# Reshaping a minibinder against endolysin

The target is endolysin: MSETRALTAWPVELAADFIEQWEGFRETAYLCPAGVLTIGFGHTGPDVKKGQVLTYKEAYNTLIDDLKRCASGLAVWVNVYLTEGQYVALMSLAYNLGVDGVVHKCPKLMRAVNAGNAEEAARQFLDVNKVNGKELPGLTRRRRAEAKLFLGEE

The starting design is an 80-residue minibinder: MSDVEFLRERARELLERIEARGEVTRSEVGLLITLEREMLYKSGEDDPKLSESQFEFNEDGVAEVSRAAYEAMRATVLAR

Computed backbone of the complex, before any changes:
Amino acid sequence: MSETRALTAWPVELAADFIEQWEGFRETAYLCPAGVLTIGFGHTGPDVKKGQVLTYKEAYNTLIDDLKRCASGLAVWVNVYLTEGQYVALMSLAYNLGVDGVVHKCPKLMRAVNAGNAEEAARQFLDVNKVNGKELPGLTRRRRAEAKLFLGEE
Amino acid sequence: MSDVEFLRERARELLERIEARGEVTRSEVGLLITLEREMLYKSGEDDPKLSESQFEFNEDGVAEVSRAAYEAMRATVLAR
């Protein structure tokens, strides 16, 4: 059986590694499809300026800081121990949607996670692939990767 | 740790994960190219030798990586 730990006991660097695999690095600030100013590994916030440029190290440190906040927020809502893959999948989703987004817009997923129902939780990852009712192929691919992680399938 | 040492260590860690999977994503190749470029920039050397055209990505943006391709990629990036 894979080792399990409380969410806050996993190092955030594991989630960062997965995000680097899929998120892509953008050194110059850009507008995401939703019109939000974005930089690095998908970082947003009032600190992001038009024309801003980050080095990799700056972007990585920002990602780590964002993930620490994400873990602290998500830990309030996760009542079970997680495998490494389950941790990374949840952190990746929460980074993508925000903790409030996962909690309020994915209640079936959260219930499945807290019930220890890994198969149902994995199915619920696959359902989080739409913006304004339309599937986004890139989002679908990431959700599939997260679902496989949650199930221990790589 | 100096910036170059940090970049090299991050590249090494990324390469280890790629080796373990036997595959690389388009995002990971782009990141390796960025890391190579930043190491080169700090040393004042030439342009990166790694490029996306060296890989055959499938529709999901994933390319299989043979042992030989991995060793070539590792040697290229970590030579910096």

Every structure and outcome here reflects a computer model's prediction of the interface, and none comes from a lab measurement.

## R10Q, S27N, L31T and A69Q

The R10Q, S27N, L31T and A69Q mutant is predicted to bind far less tightly than the starting design, which remains the current lead. In the lead's first helix, Arg10 forms salt bridges with the target's Asp17 and Glu20 and lies against its Tyr56 and Tyr60. In the second helix, Ser27 hydrogen-bonds to the backbone of target Trp22, and Leu31 nestles among the target's Phe25, Phe41 and Tyr56. Binder Ala69 has no steady contact. The mutant cannot be placed reliably, so no single replacement can be blamed.

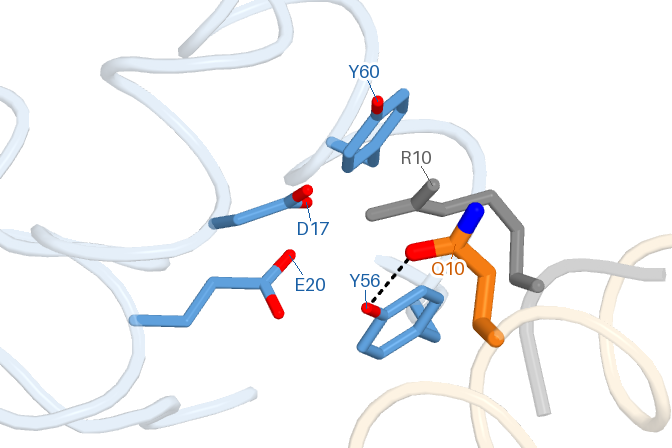
R10Q near target Asp17, Glu20, Tyr56 and Tyr60, with the old side chain gray, the new one orange and the target's residues blue. Dashes in these pictures mark polar contacts in a single prediction; the text goes by what most predictions agree on, which may be fewer bonds.

## R10H and R17K

With R10H and R17K, predicted binding appears diminished. The binder's His10 hydrogen-bonds to target Glu20 but gives up arginine's salt bridges and its contact with Tyr56. Binder Lys17 keeps the salt bridge to target Asp17 and loses the one to Glu20. Weakening both positions together plausibly leaves this acidic patch short of positive partners.

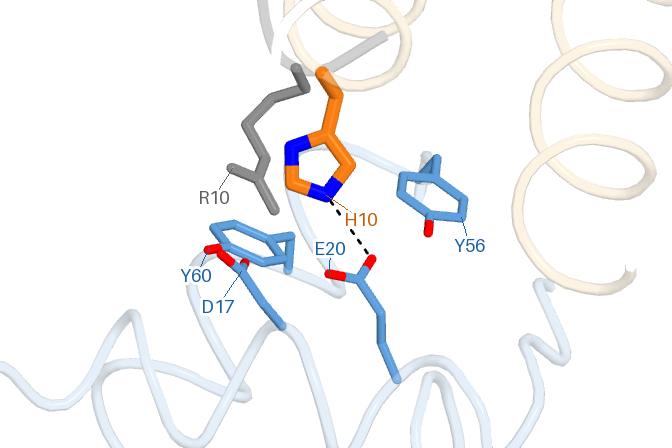
R10H beside target Asp17, Glu20, Tyr56 and Tyr60.

## E28R and D60N

Following E28R and D60N, the modelled complex is much less stable, with no dependable binding position. In the lead, Glu28 rests against target Gln21, and the loop residue Asp60 against target Arg141. Both replacements remove negative charge, which may suit the neighborhood of that arginine poorly.

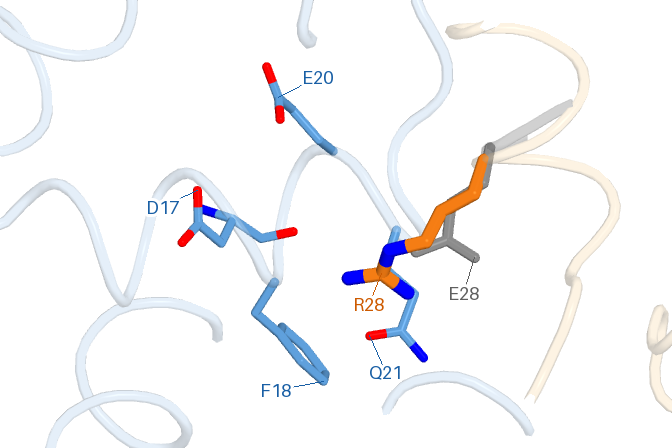
E28R laid onto the lead's pose, near target Asp17, Phe18, Glu20 and Gln21.

## R17K and R21L

Should R17K and R21L be made, recognition of the target is predicted to deteriorate sharply. The binder's Arg17 pairs with target Asp17 and Glu20, while its Arg21 only grazes target Gln21. Lysine keeps the charge with less reach, and leucine drops it, but without a trustworthy pose their effects cannot be separated.

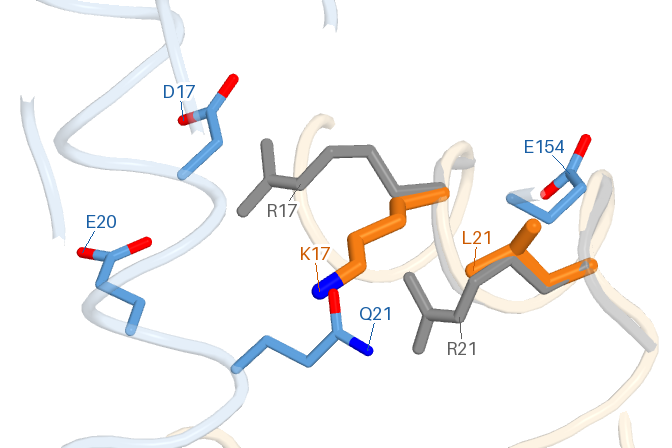
R17K and R21L laid onto the lead's pose, near target Asp17, Glu20, Gln21 and Glu154.

## R21A and D60A

R21A and D60A are expected to weaken the complex greatly, and the model finds no convincing arrangement. Alanine trims away the binder side chains that reach target Gln21 and Arg141. Those modest contacts do not readily explain so large a drop.

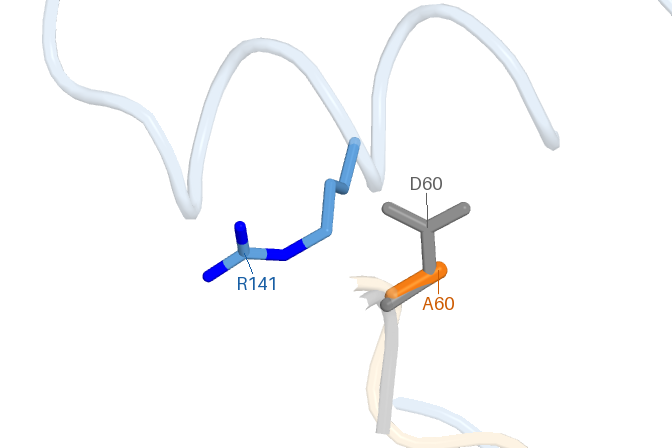
D60A laid onto the lead's pose, beside target Arg141.

## D3S and E28R

For D3S and E28R, the computed binding verdict is much worse, and the pose is uncertain. Serine cannot reproduce the salt bridge from binder Asp3 to target Lys57. Arg28 again puts a longer, oppositely charged side chain by target Gln21, so either change could be responsible.

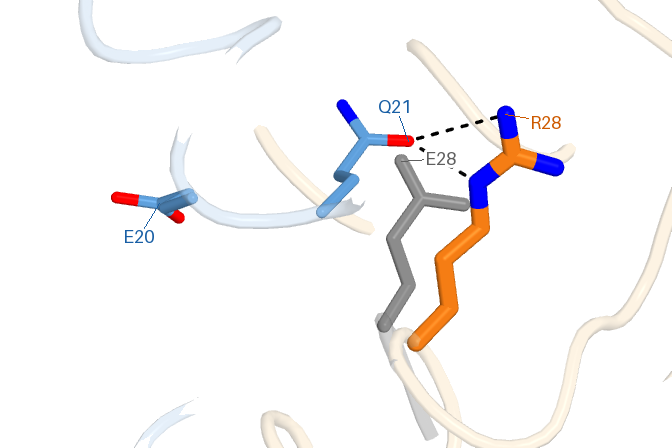
E28R near target Glu20 and Gln21.

## R17N and R21H

The R17N and R21H mutant is predicted to bind far more weakly than the current lead, and it finds no settled position. Both replacements shorten arginines in the binder's first helix. Neutral Asn17 cannot form the old salt bridges to target Asp17 and Glu20, which may contribute.

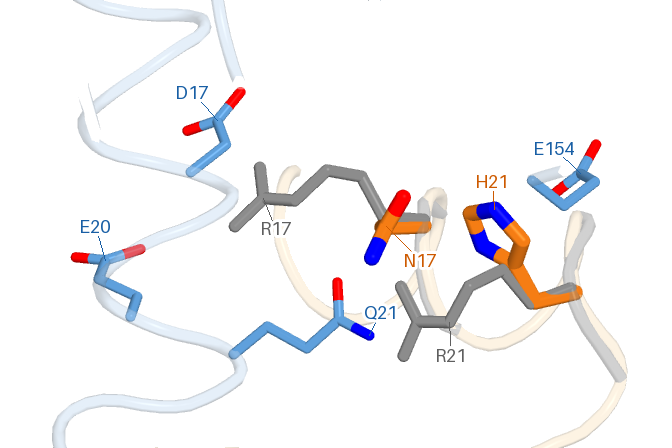
R17N and R21H laid onto the lead's pose, near target Asp17, Glu20, Gln21 and Glu154.

## E16D and L35M

In the presence of E16D and L35M, predicted binding appears greatly enhanced. Binder position 16 has no steady target contact before or after. Met35, in the second helix, lies against target Tyr56 as leucine did, and its flexible, sulfur-containing chain may fit the ring better. Elsewhere, binder Arg21 settles against target Gln21, and binder Asp60 gains a salt bridge to target Arg144.

Neither replacement is tested alone, so they share the credit. Both carry forward in the new lead.

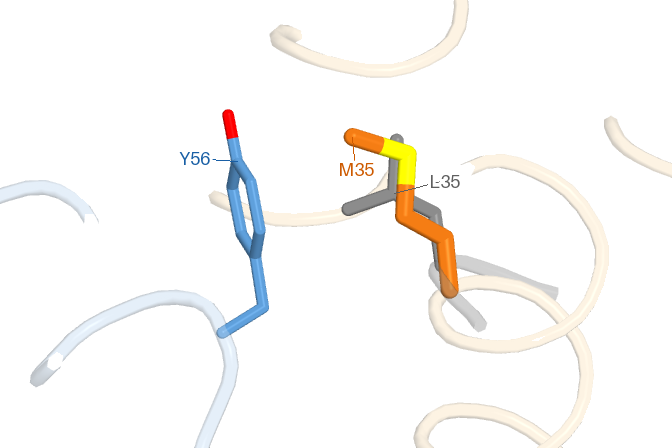
L35M beside target Tyr56.

## R10S, R17N, S27K and D60Y

After R10S, R17N, S27K and D60Y, the computed complex is far less stable and lacks a reliable pose. The binder loses arginines that pair with target Asp17 and Glu20, along with the aspartate that pairs with target Arg144. A long lysine also replaces the small serine at the backbone of target Trp22, where it may not fit.

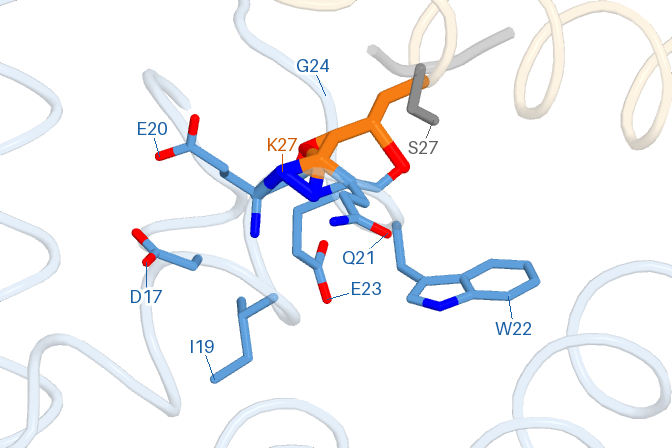
S27K near target Asp17 and the stretch from Ile19 to Gly24.

## R10K, E28N, T34S and E38D

If R10K, E28N, T34S and E38D are made, recognition is expected to fall off steeply, with no clear docking position. These changes look conservative, but each trims a contacting side chain. The lead's Thr34 touches target Phe25, for example, and its Glu38 lies along target Thr55 and Tyr56, hydrogen-bonding to the latter's backbone. Several small losses of reach may add up.

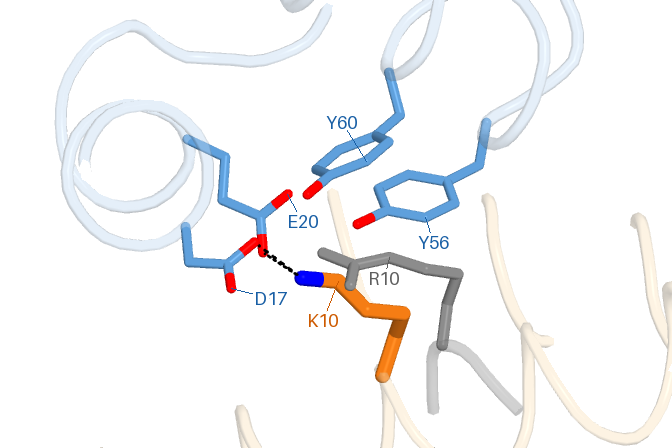
R10K near target Asp17, Glu20, Tyr56 and Tyr60.

## R10H and K42L

R10H and K42L are expected to strengthen the complex. The binder's His10 forgoes arginine's salt bridges but keeps the hydrogen bond to target Tyr56, and its ring sits against Tyr56 and Tyr60. Binder position 42 has no steady contact in either form, and binder Asp60 loses its salt bridge to target Arg144, so the contacts do not explain the gain.

R10H fared worse earlier alongside R17K. Here the binder retains Arg17 and also carries Asp16, Met35 and Leu42, suggesting that histidine's value depends on its company. Both replacements join the current lead.

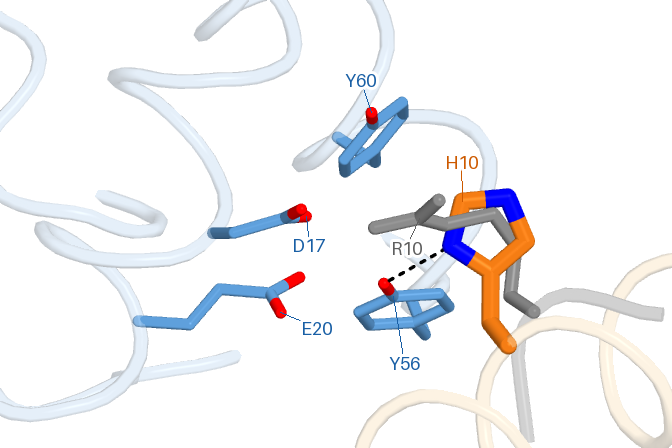
R10H among target Asp17, Glu20, Tyr56 and Tyr60.

## H10I, E28R, D60L and V62Y

With H10I, E28R, D60L and V62Y, the predicted verdict on binding is far worse, and no credible pose emerges. Ile10 cannot make histidine's hydrogen bond to target Tyr56, Arg28 reverses the charge by target Gln21, and Leu60 removes the acid by target Arg141. Tyr62 adds bulk at a binder strand position that had no steady contact. Any of these could matter.

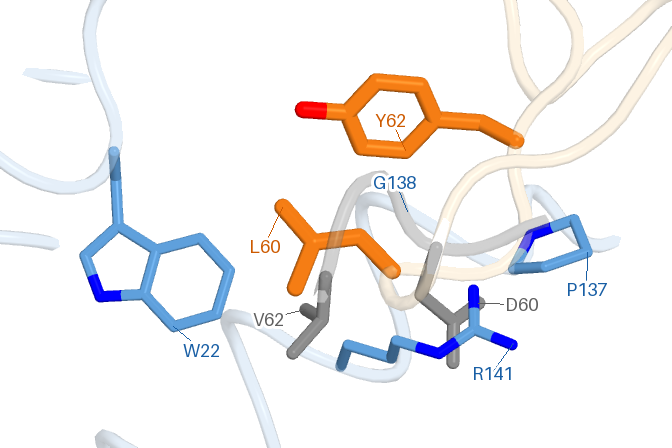
D60L and V62Y near target Trp22, Pro137, Gly138 and Arg141.

## E13R, L14K, L31T and T34I

The mutant carrying E13R, L14K, L31T and T34I is predicted to bind more tightly than the current lead. Binder positions 13 and 14 previously had no steady contacts. Now Arg13 forms a salt bridge with target Asp17, while Lys14 forms one with Glu20 and hydrogen-bonds to Tyr56. Binder Arg17 loses its salt bridges, so the job of pairing with the acidic patch moves along the helix.

In the second helix, Thr31 keeps leucine's contacts with target Phe25, Phe41 and Tyr56 but no longer touches Glu20. Ile34 offers target Phe25 a more hydrophobic surface and also reaches Glu27. Binder Ser27 adds a hydrogen bond to the backbone of target Gly24.

L31T also appeared in the first mutant, so it is evidently acceptable in some settings, though nothing isolates its effect. All four replacements carry forward.

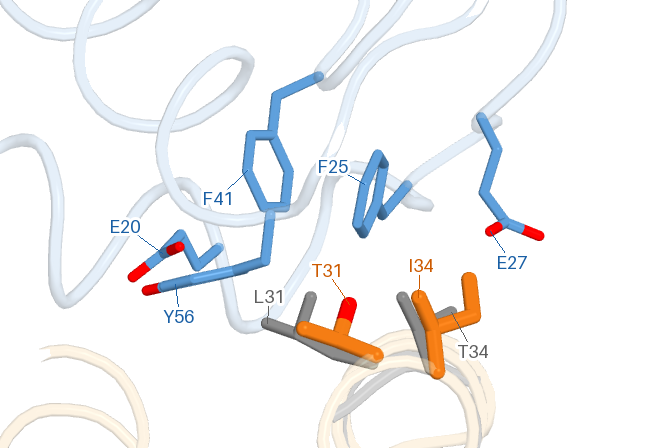
L31T and T34I near target Glu20, Phe25, Glu27, Phe41 and Tyr56.

## I34L and D60E

In the presence of I34L and D60E, modelled binding appears about the same. Binder Leu34 keeps the contact with target Phe25 but loses Glu27. The longer Glu60 preserves the salt bridge that the lead now makes with target Arg141, adds one to Arg144 and touches Pro137. The changes may offset each other, or each may matter little. Neither is kept.

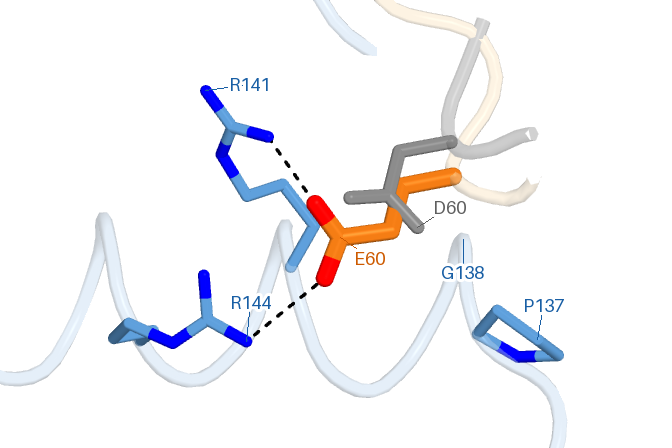
D60E near target Pro137, Gly138, Arg141 and Arg144.

## F6Y, K14F, R21Q and E38A

Following F6Y, K14F, R21Q and E38A, the predicted complex is much less stable and has no well-defined pose. Tyr6 adds a hydroxyl where the binder's phenylalanine fits against target Tyr56, Lys57 and Tyr60, and Gln21 shortens the binder side chain facing target Gln21. Phe14 cannot pair with target Glu20, nor can Ala38's side chain bond to the Tyr56 backbone. Those lost polar links are plausible causes.

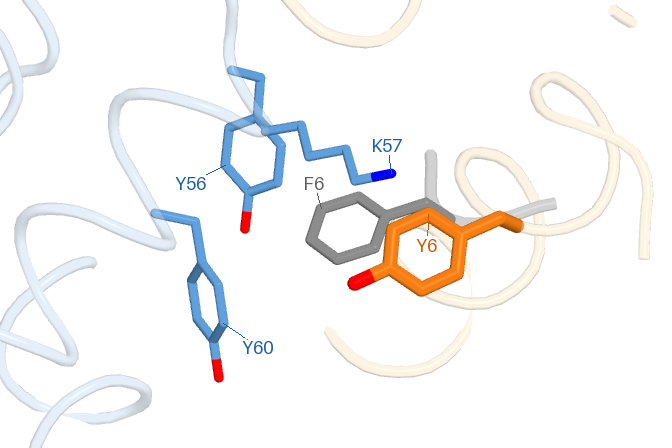
F6Y laid onto the lead's pose, near target Tyr56, Lys57 and Tyr60.

## R17V and E38I

Should R17V and E38I be made, recognition is predicted to decline severely, leaving the binder's position unresolved. The lead's Arg17 still leans on target Asp17, and valine is probably too short to do so. Ile38 has no polar tip to offer the backbone of target Tyr56.

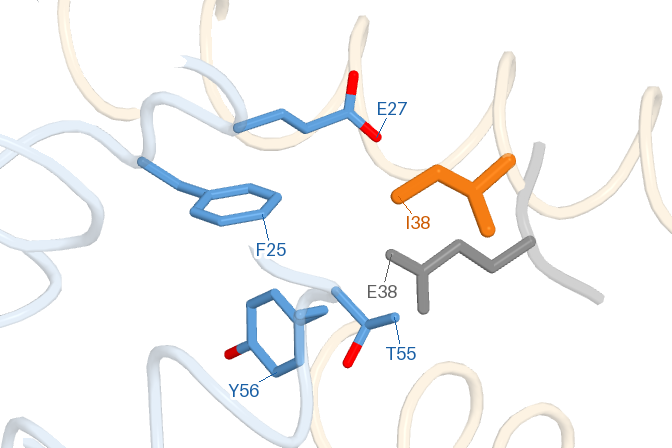
E38I near target Phe25, Glu27, Thr55 and Tyr56.

## E28Q and E38W

E28Q and E38W are expected to weaken the complex substantially. Here the new contacts can be inspected. Binder Gln28 still touches target Gln21, while Trp38 hydrogen-bonds to target Glu27 but abandons Thr55 and Tyr56. The binder also loses contacts with target Gln21, Gly24 and Phe41 at other positions, though its Arg13 gains a hydrogen bond to target Tyr60.

The lead's Glu38 sits close to the like-charged target Glu27. This result suggests that its hold on Tyr56 may be worth that repulsion.

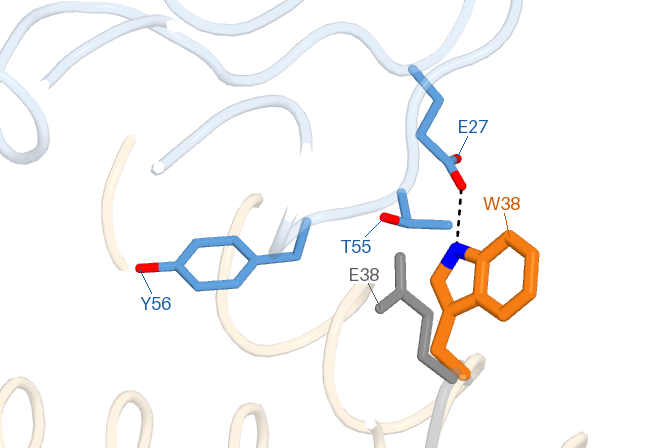
E38W near target Glu27, Thr55 and Tyr56.

## E28T and E38F

For E28T and E38F, the computed binding verdict is much worse, with no reliable placement. Thr28 has less reach toward target Gln21, and Phe38's ring cannot replace glutamate's hydrogen bond to the backbone of target Tyr56. With the same pair of positions changed again, their contributions stay entangled.

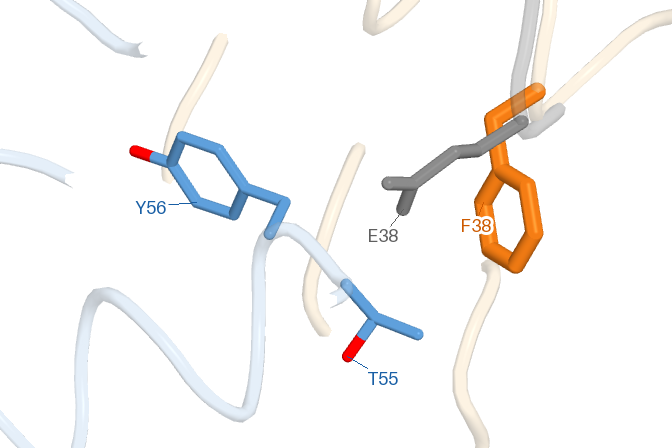
E38F beside target Thr55 and Tyr56.

## F6L, E23R, E38K and N58D

The F6L, E23R, E38K and N58D mutant is predicted to bind far less tightly than the current lead, and its pose is undetermined. Leu6 removes a ring from beside target Tyr56 and Tyr60. Binder Glu23 forms a salt bridge with target Arg141, which arginine would be expected to repel instead. Lys38 might complement target Glu27 but cannot accept glutamate's hydrogen bond. Binder Asn58 only brushes Arg141, so its role is unclear.

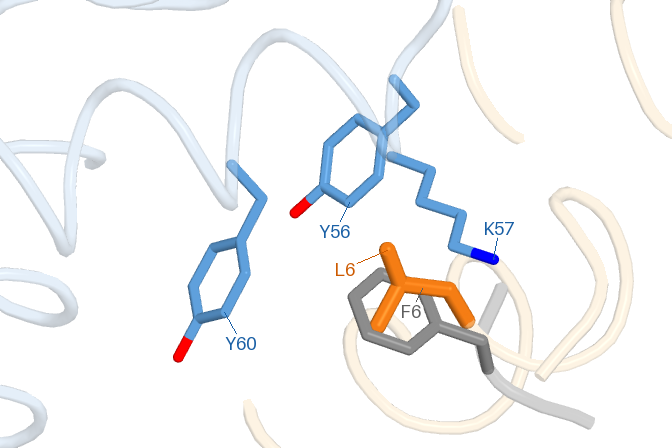
F6L near target Tyr56, Lys57 and Tyr60.

## The resulting design

The best design overall carries R10H, E13R, L14K, E16D, L31T, T34I, L35M and K42L. It has a confidently modelled interface and is predicted to bind far better than the start.

Its sequence is: MSDVEFLREHARRKLDRIEARGEVTRSEVGTLIIMEREMLYLSGEDDPKLSESQFEFNEDGVAEVSRAAYEAMRATVLAR

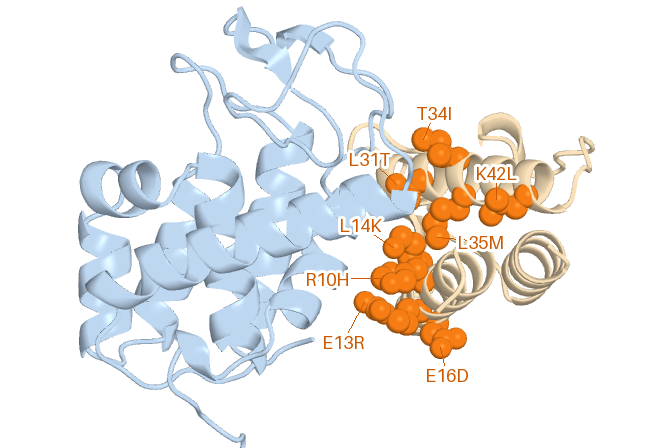
The whole final complex, with the target pale blue, the binder pale orange and side chains that differ from the start as orange spheres.

## What this target wants from a binder

The predictions favor a close fit around the target's Tyr56, supplied by binder Phe6, Leu7, His10, Lys14, Thr31, Met35 and Glu38. Rings at binder positions 6 and 10 also meet target Tyr60, while a hydrophobic side chain at 34, isoleucine or leucine, suits target Phe25.

They also favor matched charges. Binder Arg13 and Lys14 answer the target's Asp17 and Glu20, binder Asp3 meets target Lys57, and binder Glu23 and an acid at 60 face target Arg141. Small polar residues at binder positions 25 and 27 bond to the target's backbone at Gln21, Trp22 and Gly24.

The predictions argue against stripping positive charge from opposite the acidic patch, or neutralizing binder position 60. Every mutant that replaces binder Phe6, Arg17, Arg21, Ser27, Glu28 or Glu38 also fares worse. Those replacements always come with others, so keeping these residues is a cautious choice rather than a proven requirement.